The target is a DUF3168 domain-containing protein.

Target sequence: MNYQAIRAAYEAPIATACAALSPAVPVFFDNLAASTLTSTSEYVLVNISFGLTTETALKTDFDYVRGSIVCRVHTPKGKGSTRNQTIINAITGAFQTLNATPRAAGAGVYARVGQISGPTFDAPVDLPHYIGRFSCGFTATVYP

Starting nanobody, numbered sequentially along the chain like the target: EVQLVESGGGLVQAGGSLRLSCVASGISLENNYLAWYRQPPGNERDWVATILGDSIEYADSVKGRFTVSRDNAKNTLYLQMNSLEPEDTATYYCWDDLANIWGQGTLVTVSS

Predicted complex (target, then binder):
């Protein structure tokens, strides 16, 4: 099972969409260290969790993998919700493009995402960041 | 299930020190966006500090007196509180961004 290839199929569209923003927005996957970030920074935290893997091996040997993606978009307090929602829209737009482009994920991965849950803006008050949160499930088929 | 449990609260005289702990289960605190909050009696929760990776920020009212640290091996977030004042009296909570959950809190009482 090539979980790295599956991760890349979902991580790359998110990173590309955020890099295309003006200014570009850094993305950190699976809580990687962010030692240069401050209260004035914009950034996205992304966690990918895997669920049940089912192999179908009649005449082809491919895997069917499900999971979930949680995105948390951080913008400085005082910039308002518009910038946060712009970043969210860039990511959800990339997911729409992913779903519309079969077998474009590369590395033998046919990747889709399900329906978006959120966004919600229910982080505690007075944080240095305004935080928008959304999630979706995913289904990936991996060809040998 | 994800849970956060605070401990280390108690009664202390003004000028004293306490160290609070927040132990997580079901989620790793390493490189997670975490916060300490406090709720004074009869008031709303106030932000105390945040930590993300090595980046730590403090509310102006506690800067220089409070220090946040994390022990990844014990999956524990700490709040070292020095030079305590009666206005620091509150129930202290930790909060986790990934799961959007709170601990149950630990009471700190600072007597004059």
């Amino acid at each position: 099972m090539n979980y790295q290839a599956i991760r890349a199929a979902y991580e790359a569209p998110i990173a590309t969409a955020c890099a295309a923003l003006s200014p570009a927005v850094p993305v950190f996957f699976d809580n990687l260290a962010a030692s240069t970030l401050t209260s004035t920074s914009e950034y996205v935290l992304v966690n990918i969790s895997f669920g049940l893997t089912t192999e179908t091996a009649l005449k082809t040997d491919f895997d069917y993998v499900r999971g979930s993606i949680v995105c948390r978009v951080h913008t400085p307090k005082g910039k308002g919700s518009t910038r946060n929602q712009t970043i969210i829209n860039a990511i959800t737009g990339a997911f729409q493009t992913l779903n519309a482009t079969p077998r474009a994920a590369g590395a033998g991965v046919y990747a889709r995402v399900g329906q978006i849950s959120g966004p919600t803006f229910d982080a505690p008050v007075d944080l240095p960041h305004y935080i928008g949160r959304f999630s979706c499930g995913f289904t990936a088929t991996v060809y040998p | 299930e994800v849970q956060l449990v605070e401990s280390g609260g108690g009664l202390v005289q003004a000028g004293g020190s306490l160290r609070l702990s927040c132990v997580a289960s079901g989620i790793s605190l390493e490189n997670n966006y975490l916060a300490w909050y406090r709720q004074p009696p009869g008031n709303e929760r106030d932000w105390v500090a945040t930590i993300l990776g090595d980046s730590i920020e403090y509310a102006d009212s506690v800067k220089g007196r409070f220090t946040v640290s994390r022990d990844n091996a014990k999956n524990t977030l700490y709040l070292q509180m020095n030079s305590l004042e009666p206005e620091d009296t509150a129930t202290y909570y930790c909060w986790d961004d990934l799961a959007n959950i709170w601990g149950q809190g630990t009471l700190v009482t600072v007597s004059s």

All structures here are computed, and whether a change helps or harms binding is a prediction that no measurement has checked.

## Mutant 1

Asn32Thr and Ala35Gly in the binder's CDR1, with Asn100Pro in CDR3, rank far worse than the starting design, our first incumbent. Asn32 and Ala35 only graze target Arg72 and Leu127, respectively, while Asn100 hydrogen-bonds to target Asp122. The mutant has no reliable docked model. Proline cannot donate that bond and may distort the loop, but any of the substitutions could contribute.

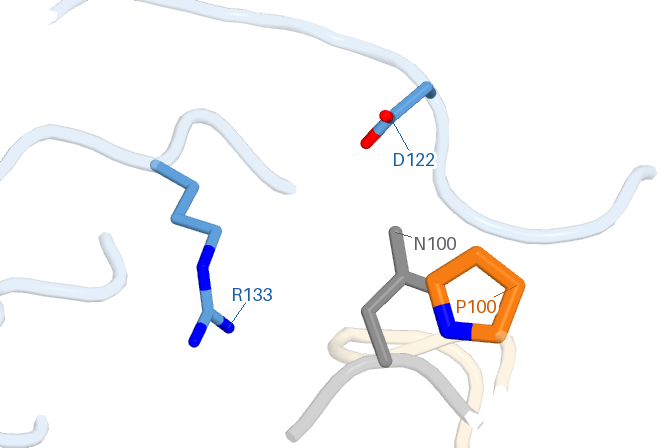
Asn100Pro beside target Asp122 and Arg133, with the old side chain gray, the new one orange and target residues blue. These views use one predicted model apiece and draw its polar contacts as dashes; a bond that most other predictions lack is treated as absent in the text.

## Mutant 2

Glu30Tyr in CDR1, with Asp97Asn and Leu98Gly in CDR3, gives a large predicted loss. Binder Glu30 has no stable contact, but Asp97 forms a salt bridge with target Arg72 and hydrogen-bonds to His74, and Leu98 rests against target Asn47 and Arg72. Both CDR3 residues also bond to target Arg133 through their backbones. Removing the charge and the neighboring bulk together may explain why no convincing complex emerges.

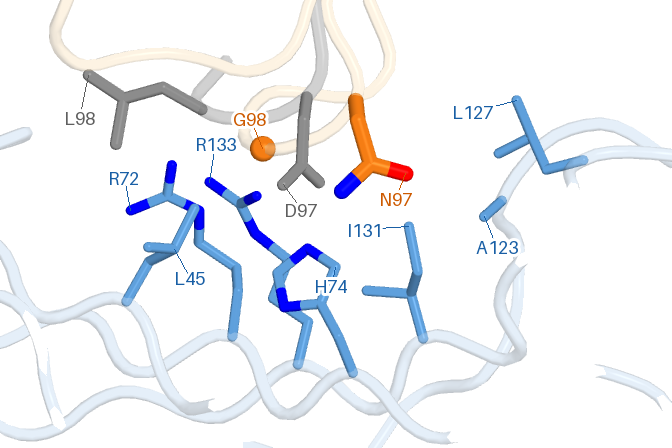
Asp97Asn and Leu98Gly with target Arg72, His74 and Arg133.

## Mutant 3

The CDR3 pair Asp97Asn and Leu98Glu is predicted to be severely damaging. In effect, the negative charge moves one residue along, replacing the leucine that lay against target Arg72. Docking becomes uncertain, which suggests that a nearby carboxylate cannot stand in for Asp97, although the two effects are not separated.

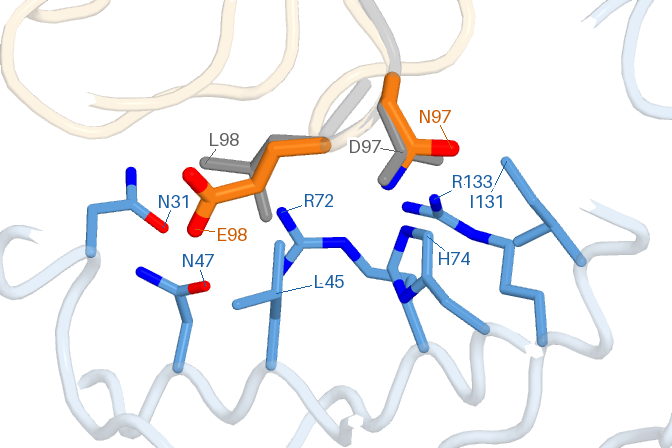
Asp97Asn and Leu98Glu with target Asn47, Arg72 and His74.

## Mutant 4

Asn32Gln in CDR1 and Asn100Thr in CDR3 are predicted to be neutral together. Gln32 skims target Arg72 as asparagine did, while Thr100 trades the hydrogen bond to target Asp122 for packing against Arg133. Elsewhere, binder Asp97 gains packing on target Arg72, and binder Asn31 loses it on target Leu32. The Asp122 bond therefore looks dispensable. The starting design remains the incumbent.

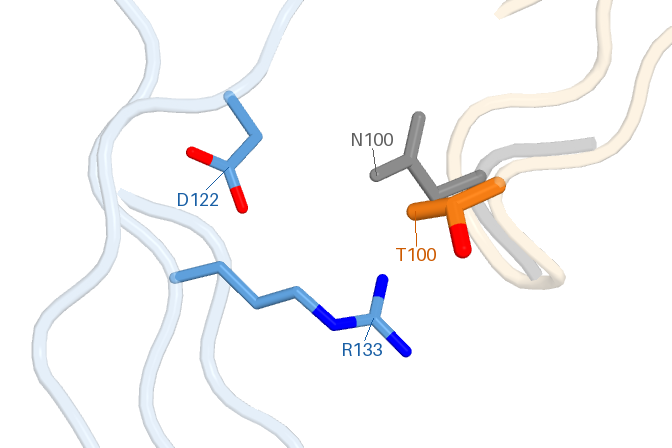
Asn100Thr near target Asp122 and Arg133.

## Mutant 5

With Asn31Trp in CDR1 and Ser55Thr in CDR2, predicted binding is reduced. Binder Asn31 hydrogen-bonds to the backbone of target Asn31 and lies against target Leu32 and Ala33; binder Ser55 bonds to the backbone of target Leu37. The mutant cannot be placed reliably. Threonine keeps a hydroxyl, so the bulky indole is the likelier problem, though it is not tested alone.

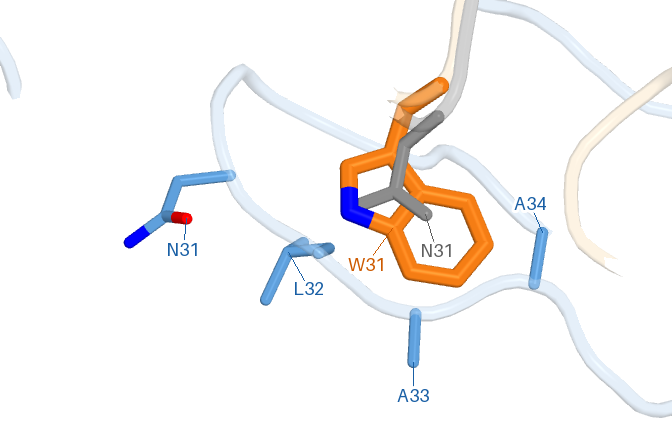
Asn31Trp beside target Asn31, Leu32, Ala33 and Ala34.

## Mutant 6

Thr50Asp in CDR2 with Leu98Tyr in CDR3 ranks far worse. Binder Thr50 sits against target Pro128, which offers a carboxylate no partner, and tyrosine may crowd the space leucine fills beside target Asn47 and Arg72. Both explanations are inferences, since no dependable complex is obtained.

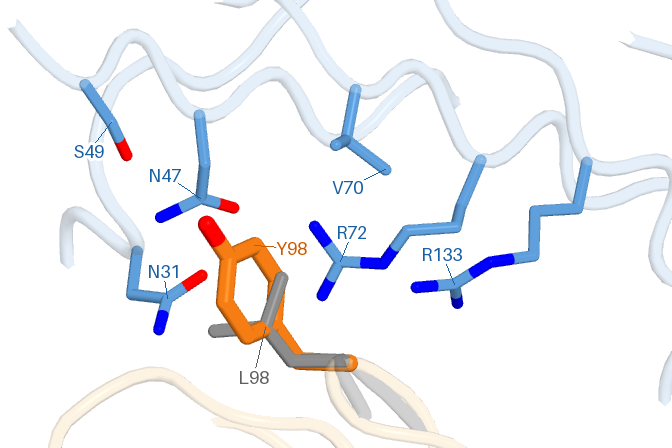
Leu98Tyr near target Asn47, Arg72 and Arg133.

## Mutant 7

Asn32Tyr in CDR1, combined with Asp97Ser and Asn100Asp in CDR3, is predicted to be strongly deleterious. Serine cannot reproduce the salt bridge to target Arg72, Asp100 would put a like charge beside target Asp122, and Tyr32 adds bulk at a glancing contact. The binding mode is unresolved, and the blame may be shared.

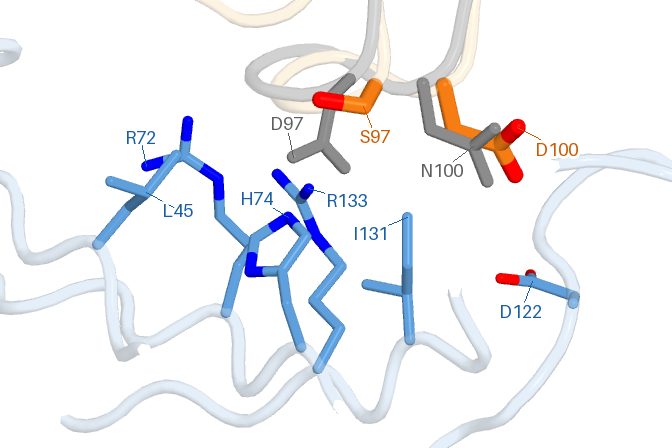
Asp97Ser and Asn100Asp with target Arg72, His74, Asp122 and Arg133.

## Mutant 8

Pairing Asn32Gln with Asp97Asn brings a large predicted loss. Again the model finds no secure placement, but Gln32 was tolerated in mutant 4, which points to position 97. Asparagine is nearly the size of aspartate, so the charge facing target Arg72 is probably what matters.

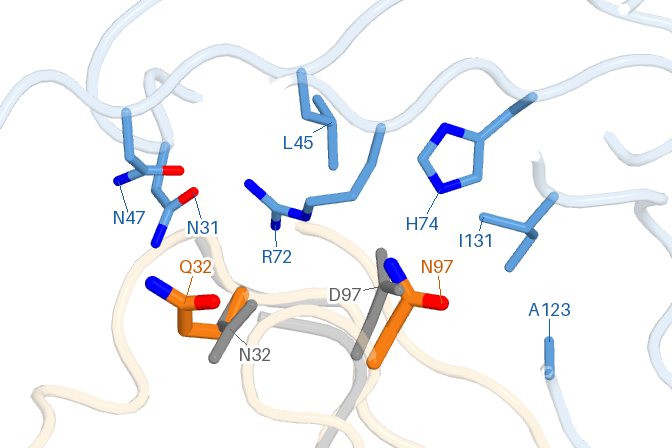
Asp97Asn and Asn32Gln near target Asn47, Arg72 and His74.

## Mutant 9

Predicted binding is sharply reduced by Leu52Ala in CDR2 together with Asn100Thr. The complex is poorly defined, and because Thr100 was also tolerated in mutant 4, suspicion falls on Ala52. Binder Leu52 nestles against target Ala34 and Tyr43, and a methyl group would probably leave that hydrophobic patch unfilled.

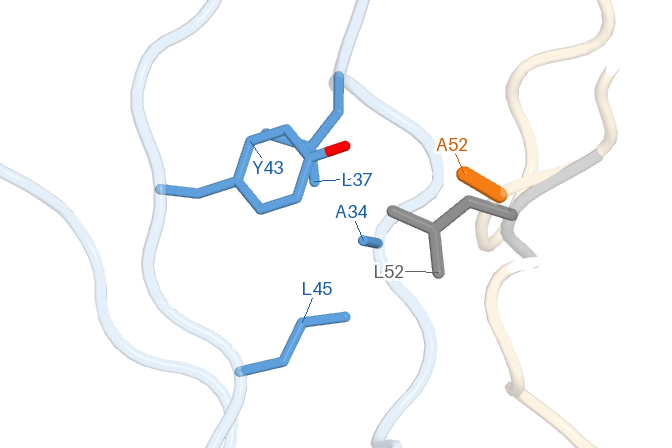
Leu52Ala with target Ala34, Leu37, Tyr43 and Leu45.

## Mutant 10

Tyr33His in CDR1 and Asp97Glu in CDR3 together rank far worse. Binder Tyr33 lies against target His74 and Leu127 and hydrogen-bonds to His129; histidine is smaller and more polar. Glu97 keeps the charge but adds a methylene, possibly misaligning it with target Arg72 and His74. With no trustworthy pose, I cannot choose between these causes.

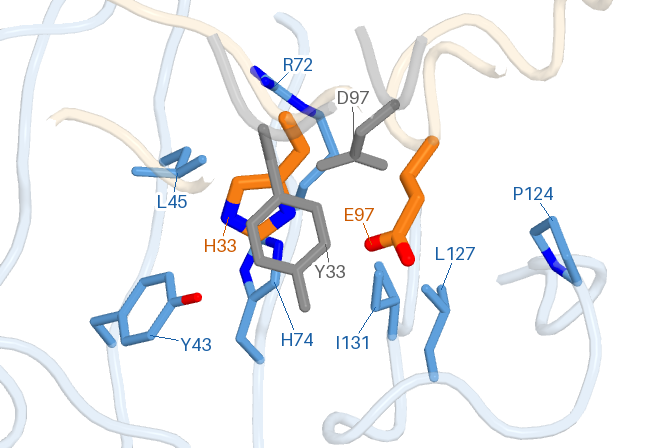
Tyr33His and Asp97Glu with target Arg72, His74, Leu127 and Ile131.

## Mutant 11

The CDR2 substitutions Asp54Thr and Glu57Arg are predicted to be very damaging. Binder Asp54 only brushes target Ser35, whereas Glu57 hydrogen-bonds to both the side chain and backbone of target Ser39. Swapping an acceptor for a long, positively charged donor plausibly disrupts this arrangement, though the docking is too uncertain to show it.

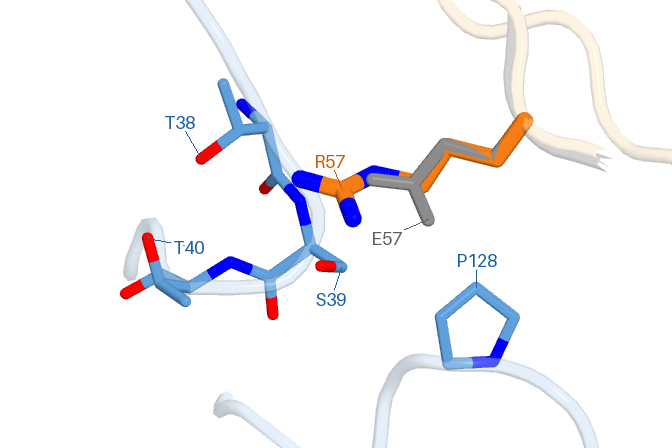
Glu57Arg near target Thr38, Ser39, Thr40 and Pro128.

## Mutant 12

A large predicted loss follows from Thr50Arg and Glu57Gln in CDR2 plus Asp97Ser in CDR3. These add bulk beside target Pro128, neutralize the partner of target Ser39 and remove the carboxylate facing target Arg72. No credible complex results. Losing Asp97 could suffice, so we learn little about the other positions.

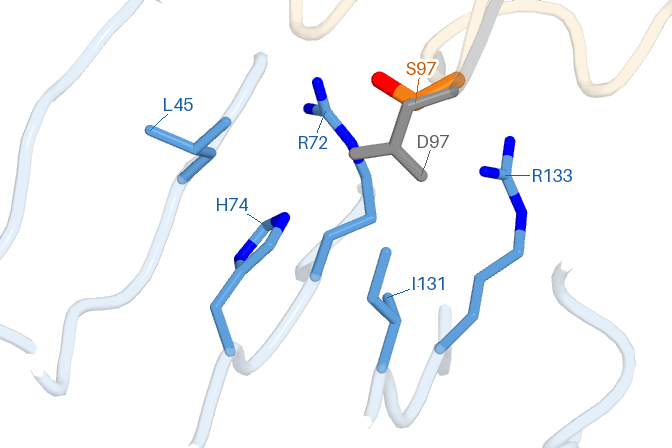
Asp97Ser with target Arg72, His74 and Arg133.

## Mutant 13

Tyr33Thr in CDR1 with Leu52Asn in CDR2 ranks far worse. Threonine has much less reach toward target His74 and His129, and asparagine puts a polar amide where leucine met target Ala34 and Tyr43. The mutant does not dock convincingly, consistent with a need for hydrophobic bulk at one or both sites.

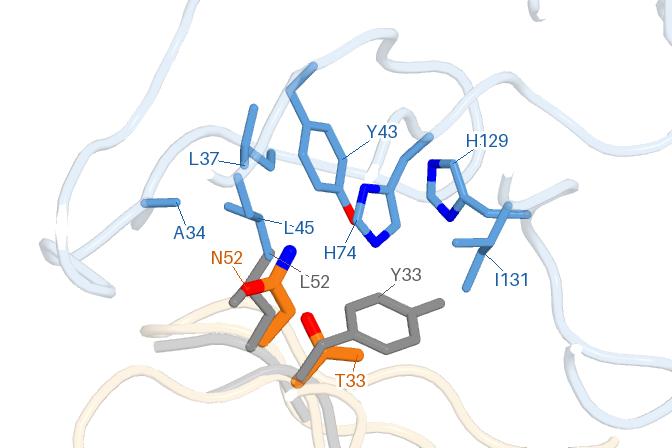
Tyr33Thr and Leu52Asn with target Ala34, Tyr43, His74 and His129.

## Mutant 14

Asn31Asp in CDR1, with Leu98Gln and Asn100Glu in CDR3, is predicted to be highly deleterious. Asp31 lacks the amide that could donate to the backbone of target Asn31, Glu100 may repel target Asp122, and Gln98 changes the packing on target Arg72. The pose is indeterminate, leaving these contributions unresolved.

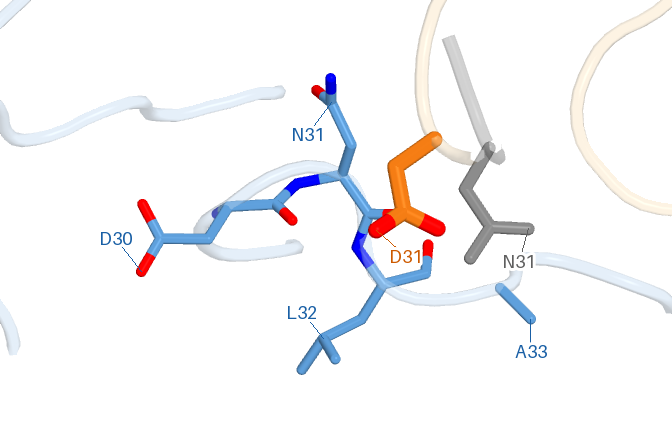
Asn31Asp beside target Asp30, Asn31, Leu32 and Ala33.

## Mutant 15

Asn32Asp in CDR1 with Leu98Glu in CDR3 gives a predicted gain. Glu98 still packs on target Arg72 and now touches and hydrogen-bonds to target Asn31, giving up leucine's Asn47 contact and backbone bond to Arg133. Asp32 has no persistent contact. Binder Tyr33 gains a bond to the backbone of target His129 but leaves Leu127, binder Ser55 meets target Thr38, and binder Asn31 leaves target Leu32.

Extra negative charge may suit the surroundings of target Arg72, though neither substitution is isolated. The result also implicates Asn97, more than Glu98, in mutant 3. Both substitutions carry forward in the new incumbent.

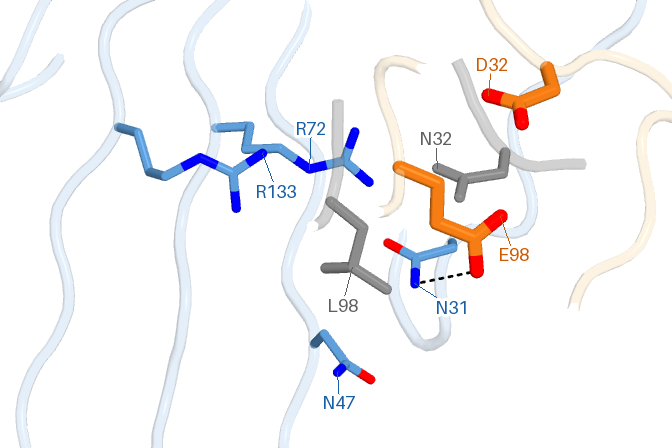
Leu98Glu and Asn32Asp with target Asn31, Asn47, Arg72 and Arg133.

## Mutant 16

Tyr33Phe, Asp54Asn and Asp97Leu, one in each CDR, rank far worse than this incumbent. Phenylalanine lacks the hydroxyl available for bonding to target His129, and Asn54 alters only a marginal contact with target Ser35. Leu97 can make neither the salt bridge to target Arg72 nor the side-chain bond to His74, so it is my main suspect for the ill-defined complex.

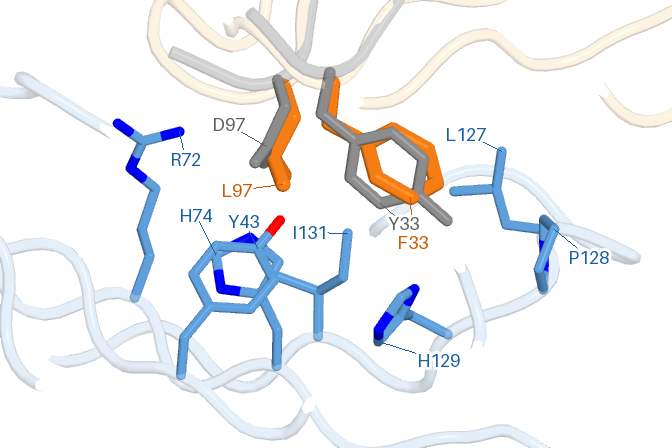
Tyr33Phe and Asp97Leu with target Arg72, His74, His129 and Ile131.

## Mutant 17

With Tyr33Glu in CDR1 and Glu98Ile in CDR3, predicted binding is greatly reduced. Glu33 puts a charge where a ring packed on target His74, His129 and Ile131, while isoleucine cannot keep the side-chain bond to target Asn31. No reliable pose is found. Since leucine was accommodated at 98, Glu33 seems the likelier cause.

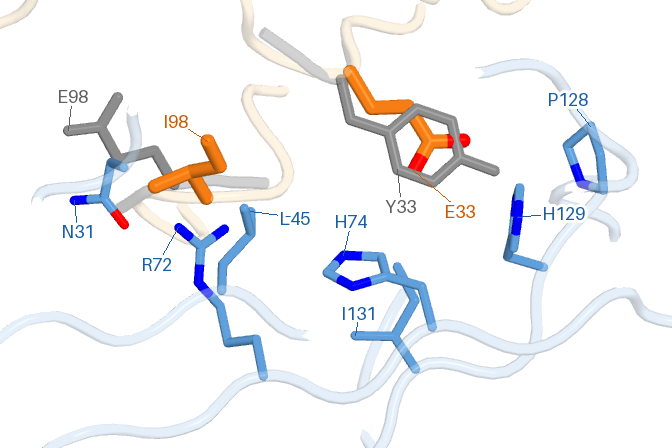
Tyr33Glu and Glu98Ile with target Asn31, Arg72, His74 and His129.

## Mutant 18

Glu30Arg and Tyr33Leu in CDR1, with Ile56Pro in CDR2, are predicted to be beneficial. Unlike glutamate, Arg30 engages target Leu32, through a backbone-to-backbone hydrogen bond. Leu33 keeps the packing on target His129 but loses tyrosine's hydrogen bonds and its contacts with His74 and Ile131. Position 56 has no lasting contact before or after.

Binder Asn31 now bonds to the backbone of target Phe28, packs on target Asp30 and bonds through its own backbone to target Arg72. Meanwhile, binder Thr50 and Glu57 leave target Pro128, and binder Ser55 leaves target Thr38. A reseating of CDR1 may outweigh these losses, but no single substitution can be credited. All three are kept.

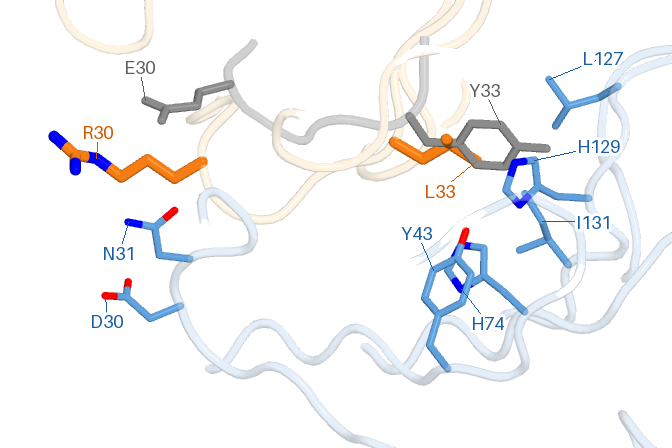
Tyr33Leu and Glu30Arg with target Asp30, Asn31, His74 and His129.

## The resulting design

Mutant 18 is the best overall, ranking far better than the start with a confidently modelled interface. It carries Glu30Arg, Asn32Asp, Tyr33Leu, Ile56Pro and Leu98Glu.

Final sequence: EVQLVESGGGLVQAGGSLRLSCVASGISLRNDLLAWYRQPPGNERDWVATILGDSPEYADSVKGRFTVSRDNAKNTLYLQMNSLEPEDTATYYCWDDEANIWGQGTLVTVSS

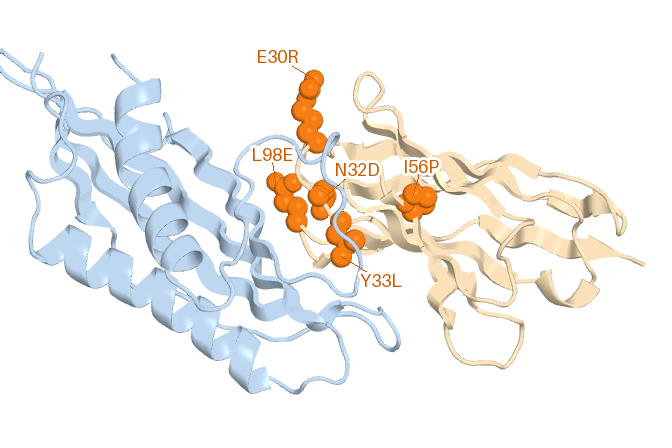
The final complex, with the target pale blue, the binder pale orange and side chains that differ from the start as orange spheres.

## What the target wants

Above all, the predictions favor acidic side chains around target Arg72. In the final model, binder Asp97 forms salt bridges with target Arg72 and Arg133 and hydrogen-bonds to His74. Binder Asp32 now also pairs with Arg72, while Glu98 packs on it and bonds to target Asn47. Every mutant replacing Asp97 ranks far worse, although each carries other changes.

They also favor hydrophobic side chains nearby: binder Leu52 against target Leu32, Leu37 and Tyr43, and binder Leu33 against target His129, where an aromatic ring is not required. Binder Tyr37, Trp47, Trp95 and Trp102 cover the target loop from Pro124 to Pro128, but were never varied.

Polar contacts complete the modelled interface, with binder Asn31 bonding to the backbone of target Phe28 and Val46, Ser55 to that of target Leu37, and Glu57 to target Ser39. Position 100 appears to accept either asparagine or threonine.

The predictions argue against replacing Asp97 or shrinking Leu52. More tentatively, they disfavor polar or charged replacements at 33 and 52, tryptophan or aspartate at 31, arginine at 57, and acidic residues at 100 facing target Asp122.